Scientist: The target is a DUF3892 domain-containing protein from Bacillus, possibly a single domain of it: MEVEYLVGVQKNAFGEIMNFQTSSGRIISYRKAVQEIEDGLLSGYDLIPSHQSLPRIHAINMDNGLMNELPPF

The starting nanobody, numbered sequentially along the chain, is: QVQLVESGGGLVQAGGSLRLSCTASGRTSGILFMAWFRQAPGKEREFLATVIITLDTTYYMDSVKGRFTISRDKGKNTVYLQMDSLKPEDTAVYYCTALQPGERLYLYWGQGTQVTVSS

Predicted complex (target, then binder):
Amino acid sequence: MEVEYLVGVQKNAFGEIMNFQTSSGRIISYRKAVQEIEDGLLSGYDLIPSHQSLPRIHAINMDNGLMNELPPF
Amino acid sequence: QVQLVESGGGLVQAGGSLRLSCTASGRTSGILFMAWFRQAPGKEREFLATVIITLDTTYYMDSVKGRFTISRDKGKNTVYLQMDSLKPEDTAVYYCTALQPGERLYLYWGQGTQVTVSS
């Protein structure tokens, strides 16, 4: 299977990420992105445990792993 | 392994226009998007516009829609930011970025180009 990447974010009014756009153009929920990271369909991300129901998604890169630097759509 | 070089910044009067360029060089295959950000003195860096290369799709920050246009020269790994109807609050350093996968996700930044809009 071809590995995909997250290329865009949609945030709510509180700045929380609700949806992502993938490199193939799919729009997926935060929960779906977590599943796809666990399944190896999305590469270059860590899941950071939290007390909430979903882990935080952390991008691994040379500068930083901040998902907030993805362009909004 | 990607170098980004911005150009086209300068001093312009309010209501004027500038066109910024950003050229990617080096091992540029597989770049997923290129984008423009800016940072004004004392403020957080803010997103302006992006072109998602794999989708040939553009997105803009709401406050610049209609005034700024991102475009791309597909043959030259160059993106442009056309800035029209410039205002003093557009004064900032403008940065180009590119996201490229490799062993990891690599987010490259240019050195920035100063845009100063006088009233």

Colleague: All structures and outcomes here are computed predictions, plausible but untested by experiment.

Scientist: What does F33→Y + P101→L do? In the nanobody's CDR1, F33 rests against target V7, L70 and P71, while P101 in CDR3 meets target Y5.

Colleague: It is predicted to bind worse, with no reliable placement on the target. A hydroxyl may suit that nonpolar patch poorly, or leucine may crowd Y5, but the pairing hides which matters.

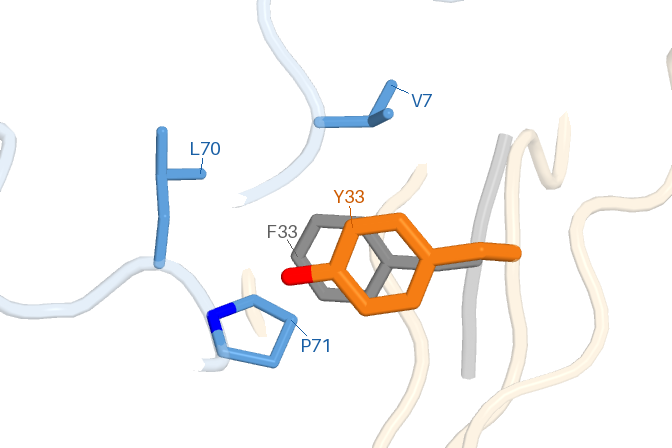
F33→Y beside target V7, L70 and P71, with the old side chain gray, the new one orange and target residues blue. The close-ups each come from a single predicted structure, whose polar contacts are dashed; the text counts only contacts that most of the models share.

Scientist: And L55→M in CDR2, where leucine lies against target Q21, S24 and G25?

Colleague: That scores below the starting sequence, and the binding geometry is uncertain. Perhaps a compact, branched side chain fits here better than flexible methionine.

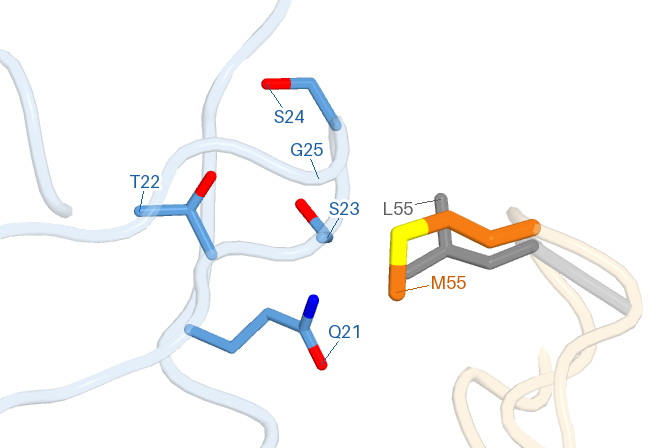
L55→M near target Q21, S24 and G25.

Scientist: How about Y106→S + L107→K in CDR3? Y106 touches target M62, and L107 touches target E69.

Colleague: Predicted binding is reduced. Lysine near a glutamate sounds attractive, but no dependable pose supports a salt bridge, and either substitution could be responsible.

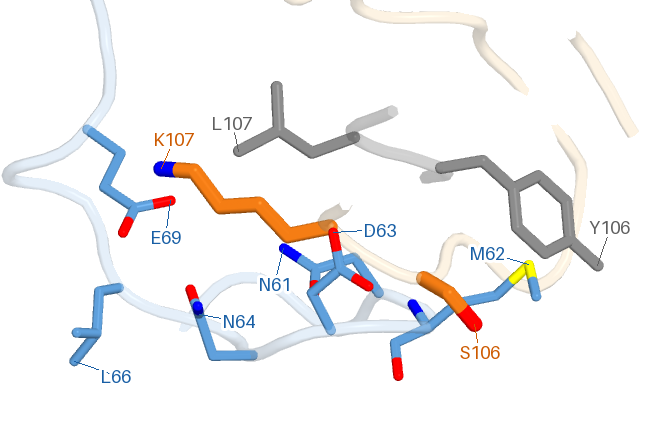
Y106→S + L107→K overlaid on the earlier pose, near target M62 and E69.

Scientist: Suppose F33→A replaces the ring that meets target V7, L70 and P71.

Colleague: It is expected to hurt, and the complex is poorly defined. A methyl group probably leaves most of that hydrophobic patch uncovered.

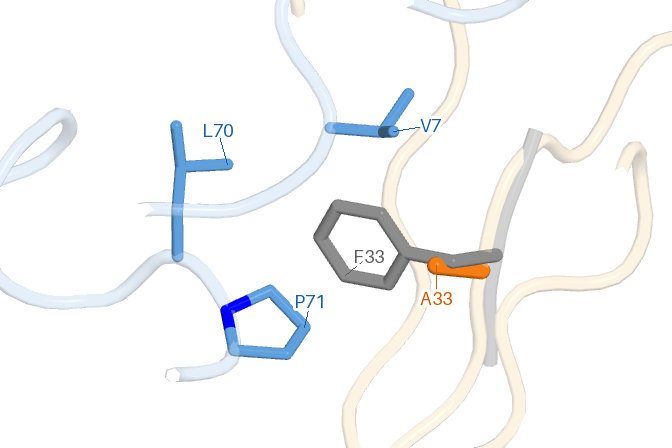
F33→A with target V7, L70 and P71.

Scientist: L105 in CDR3 sits against target Y5, G44 and Y45. What about L105→Y?

Colleague: The substitution is computed to be unfavorable. Without a trustworthy pose I can only guess that a rigid ring fits awkwardly beside the two target tyrosines.

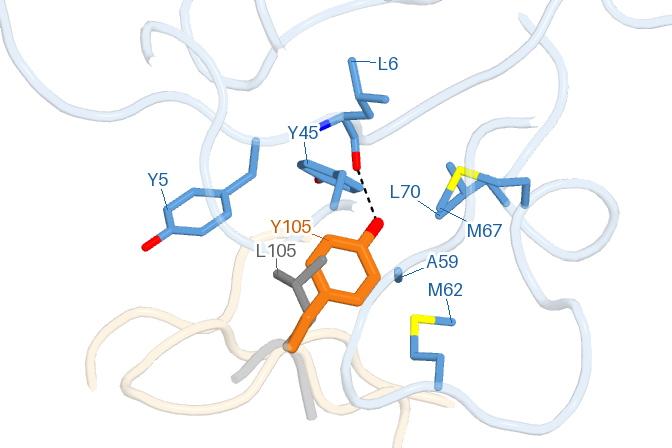
L105→Y near target Y5, Y45 and M62.

Scientist: Take L32→I + L99→G. L32 in CDR1 contacts target Y5 and V7, and L99 in CDR3 just grazes target L6 and L70.

Colleague: This candidate scores below the parent sequence and has no clear docking position. Isoleucine branches closer to the backbone, and glycine may loosen CDR3, so either could disturb the fit.

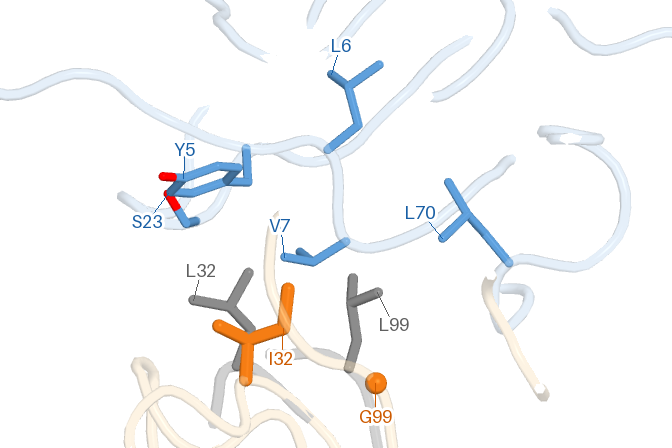
L32→I + L99→G near target Y5, L6, V7 and L70.

Scientist: What if L105→E puts an acid where leucine meets target Y5, G44 and Y45?

Colleague: It is predicted to bind worse, again without a convincing arrangement. Burying a charge there would probably cost favorable interactions with water.

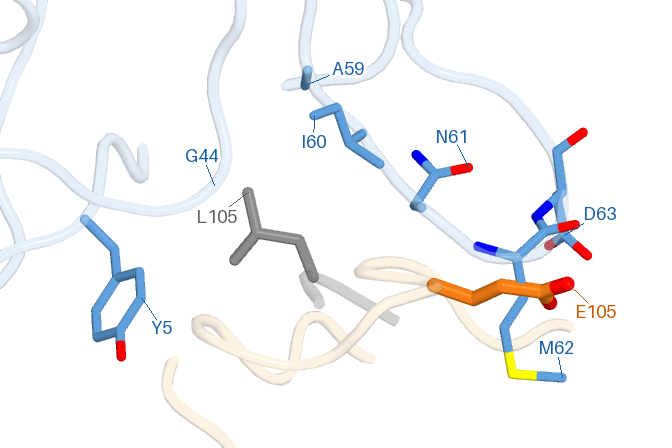
L105→E overlaid on the earlier pose, near target Y5, G44 and M62.

Scientist: P101 leans on target Y5. How does P101→F fare?

Colleague: Predicted binding is reduced, and the model offers no credible ring stacking or overall pose. Phenylalanine may simply be too large.

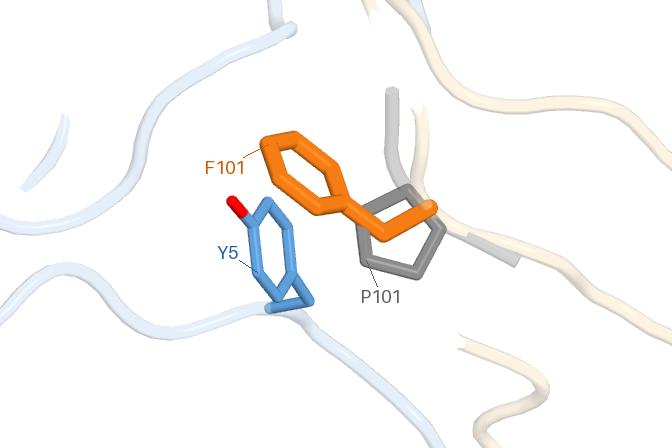
P101→F beside target Y5.

Scientist: And Y106→S by itself, replacing the tyrosine against target M62?

Colleague: That is predicted to bind better and becomes the parent sequence. Serine only brushes M62, while the nanobody's R104 gains contact with target N61 and L105 loses target G44. Removing the ring may let CDR3 settle differently. This also points to L107→K as the liability in the earlier pair.

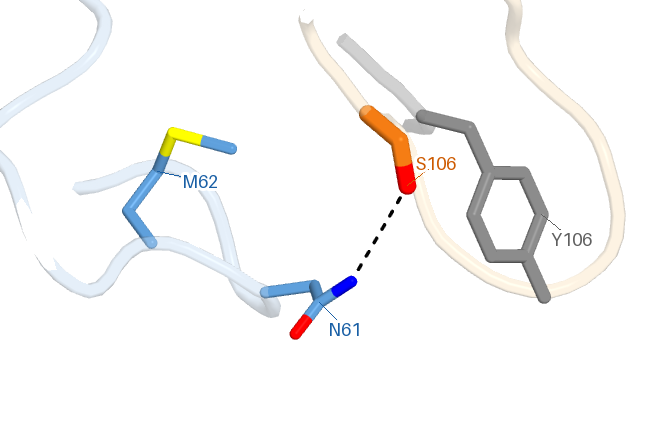
Y106→S near target N61 and M62.

Scientist: With S106 in place, what does L32→N do to the contact with target Y5 and V7?

Colleague: It scores far below the parent sequence, and its placement is unresolved. A polar amide is probably a poor substitute for leucine against a ring and a valine.

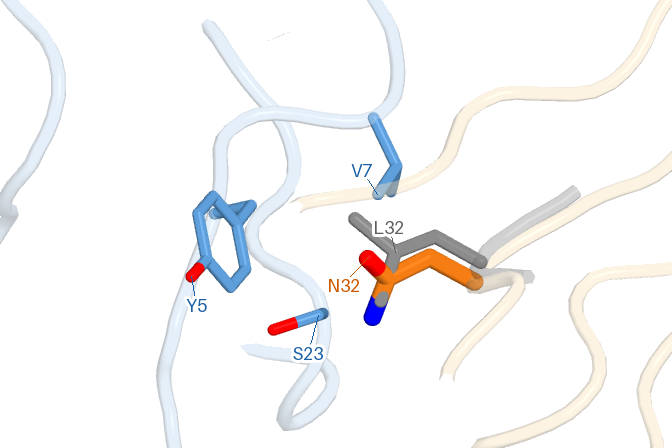
L32→N near target Y5, V7 and S23.

Scientist: Consider F33→V + T50→Y. F33 covers target V7, L70 and P71, and T50 in CDR2 also touches P71.

Colleague: The pair is computed to be strongly unfavorable, with no settled pose. Valine may leave a gap, or tyrosine may crowd P71. I can't separate them.

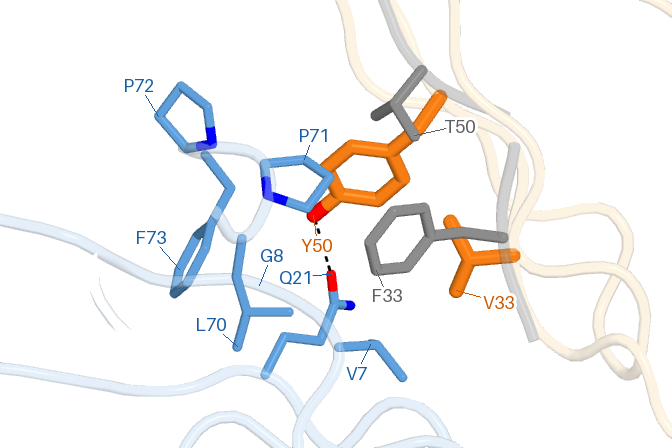
F33→V + T50→Y around target V7, L70 and P71.

Scientist: What about P101→W + L107→H? P101 meets target Y5, and L107 now touches target L66 and E69.

Colleague: It is predicted to bind much worse, and the contacts can't be trusted. Tryptophan fits the suspicion that large rings crowd position 101, though histidine could contribute.

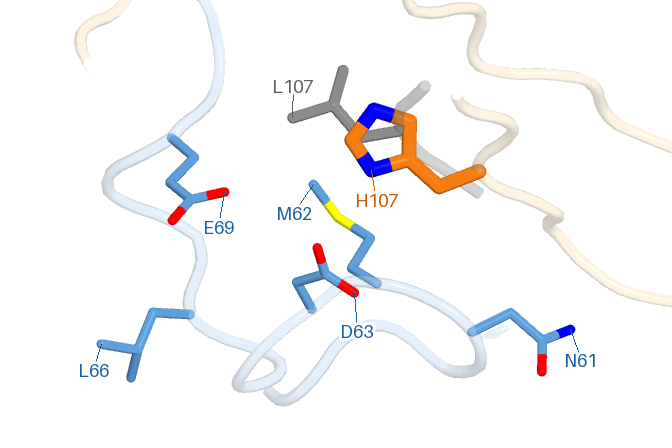
L107→H near target M62, L66 and E69.

Scientist: How does L55→I compare with the leucine against target Q21, S24 and G25?

Colleague: Predicted binding is improved, so I55 joins S106 in the parent sequence. Isoleucine keeps S24 and G25 but gives up Q21. The nanobody's Y59 now nestles against Q21, and its T54 against target S23. Branching nearer the backbone may help these neighbors fit, which unbranched methionine might not do.

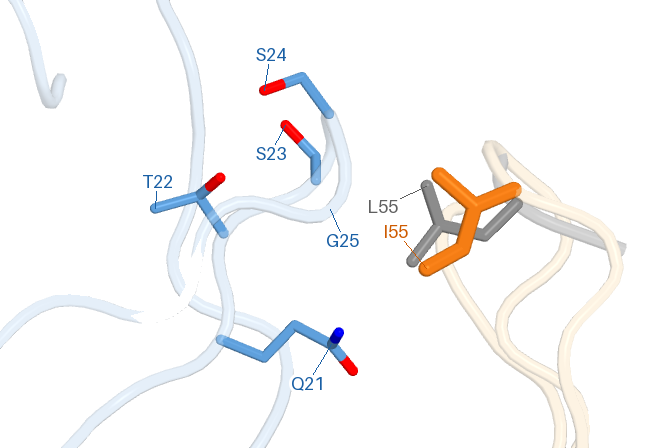
L55→I near target Q21, S23, S24 and G25.

Scientist: And I52→A + P101→Y? I52 in CDR2 contacts target V7, and P101 contacts target Y5.

Colleague: That is expected to hurt badly, and no well-supported complex emerges. Lost coverage of V7 and another large ring at 101 are both plausible causes.

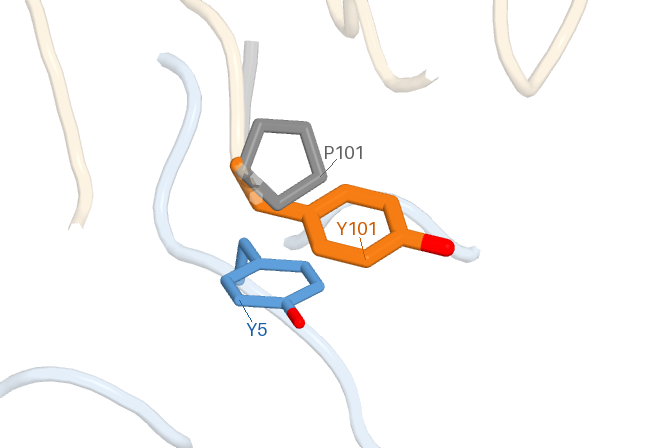
P101→Y beside target Y5.

Scientist: Would F33→M serve in place of the ring on target V7, L70 and P71?

Colleague: It scores below the parent sequence. Methionine keeps only P71, although the nanobody's L99 picks up V7. Hydrophobicity alone seems insufficient, since phenylalanine's broad face reaches all three.

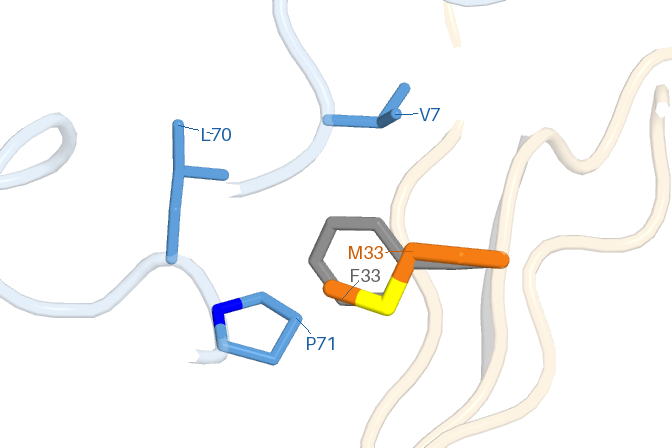
F33→M with target V7, L70 and P71.

Scientist: L99 makes only glancing contact with target L6 and L70. What happens with L99→A?

Colleague: Predicted binding is sharply reduced. Alanine has no persistent contact with the target, but losing such light contacts hardly explains so large an effect. Leucine may support the shape of CDR3.

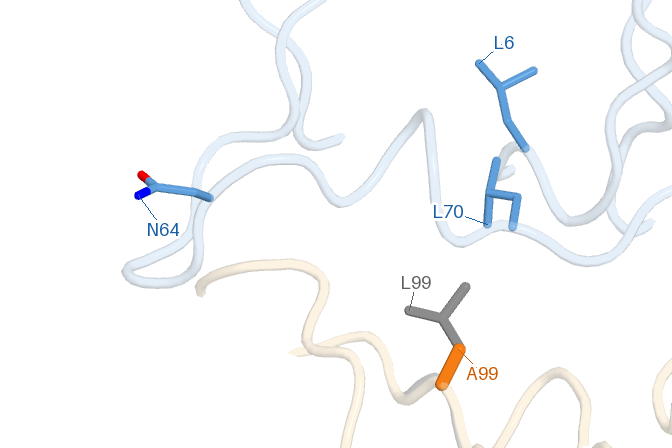
L99→A near target L6, N64 and L70.

Scientist: What of T54→Q + L105→Q? T54 in CDR2 touches target S23 and hydrogen-bonds to its backbone, while L105 rests on target Y5 and Y45.

Colleague: Together they are computed to be unfavorable. Q54 touches S23 and S24 but loses the backbone bond. Q105 keeps both tyrosines and hydrogen-bonds to Y45, and the nanobody's I52 gains target Q21. The added contacts may not repay the lost bond or the burial of a polar group, and neither substitution can be singled out.

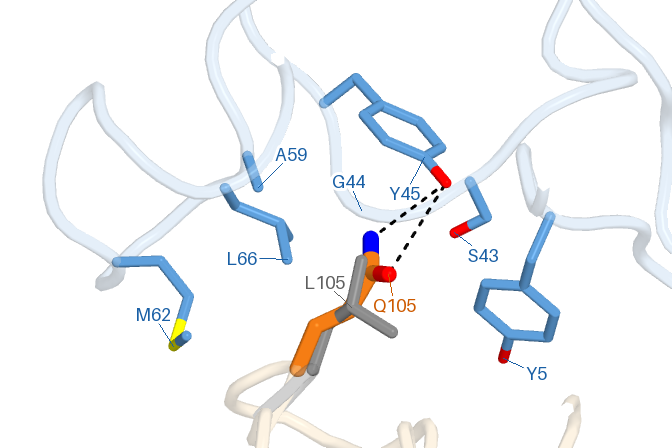
L105→Q near target Y5, Y45 and M62.

Scientist: How about P101→V + L107→R, where proline meets target Y5 and leucine meets target E69?

Colleague: This candidate is predicted to bind better, and both substitutions are kept. V101 retains Y5, and R107 hydrogen-bonds to the backbone of E69. Valine is close to proline in size, and arginine may offer a reach and bonding geometry that lysine lacks. Charge alone is an unlikely explanation, and the credit can't be divided between the two.

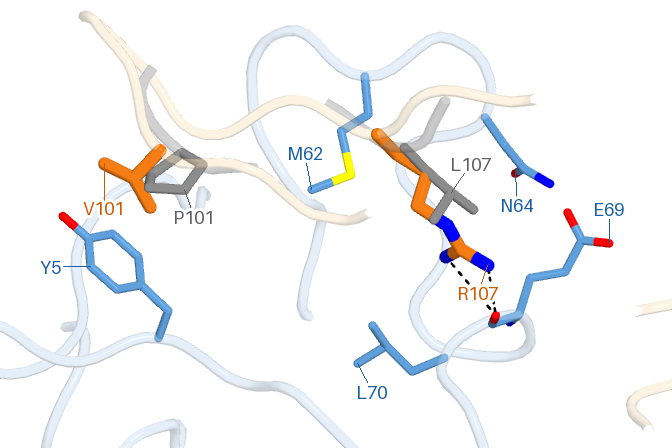
P101→V + L107→R near target Y5, M62 and E69.

Scientist: Which design comes out best overall?

Colleague: The one carrying L55→I + P101→V + Y106→S + L107→R. It scores far above the start and has a confidently predicted interface: QVQLVESGGGLVQAGGSLRLSCTASGRTSGILFMAWFRQAPGKEREFLATVIITIDTTYYMDSVKGRFTISRDKGKNTVYLQMDSLKPEDTAVYYCTALQVGERLSRYWGQGTQVTVSS

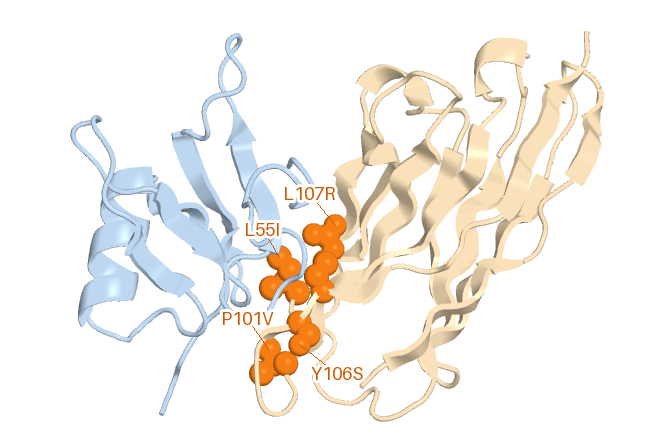
The final complex, with the target pale blue, the nanobody pale orange and side chains that differ from the start as orange spheres.

Scientist: So what does this target want from a binder?

Colleague: The predictions favor closely fitted hydrophobic side chains over target Y5, V7, Y45, L70 and P71. On the nanobody, that means leucine at 32 and 105, phenylalanine at 33 and a compact residue at 101. L99, which ends up against target M62, appears important too. Isoleucine suits 55, beside target S24 and G25, and serine is preferred to tyrosine at 106.

Polar contacts complete the modelled interface. The nanobody's T54 and R107 bond to the backbones of target S23 and E69, its Y59 bonds to target Q21, and framework R45 forms a salt bridge with E69. Framework F47 covers target P71 and P72. R45, F47 and Y59 are never varied, and T50 and I52 change only in pairs, so their individual importance remains open.

The predictions argue against shrinking F33 or L99, putting asparagine at 32, methionine at 55, or glutamate or tyrosine at 105, and placing large rings at 101. Lysine at 107 also looks unfavorable, despite the target's nearby acid.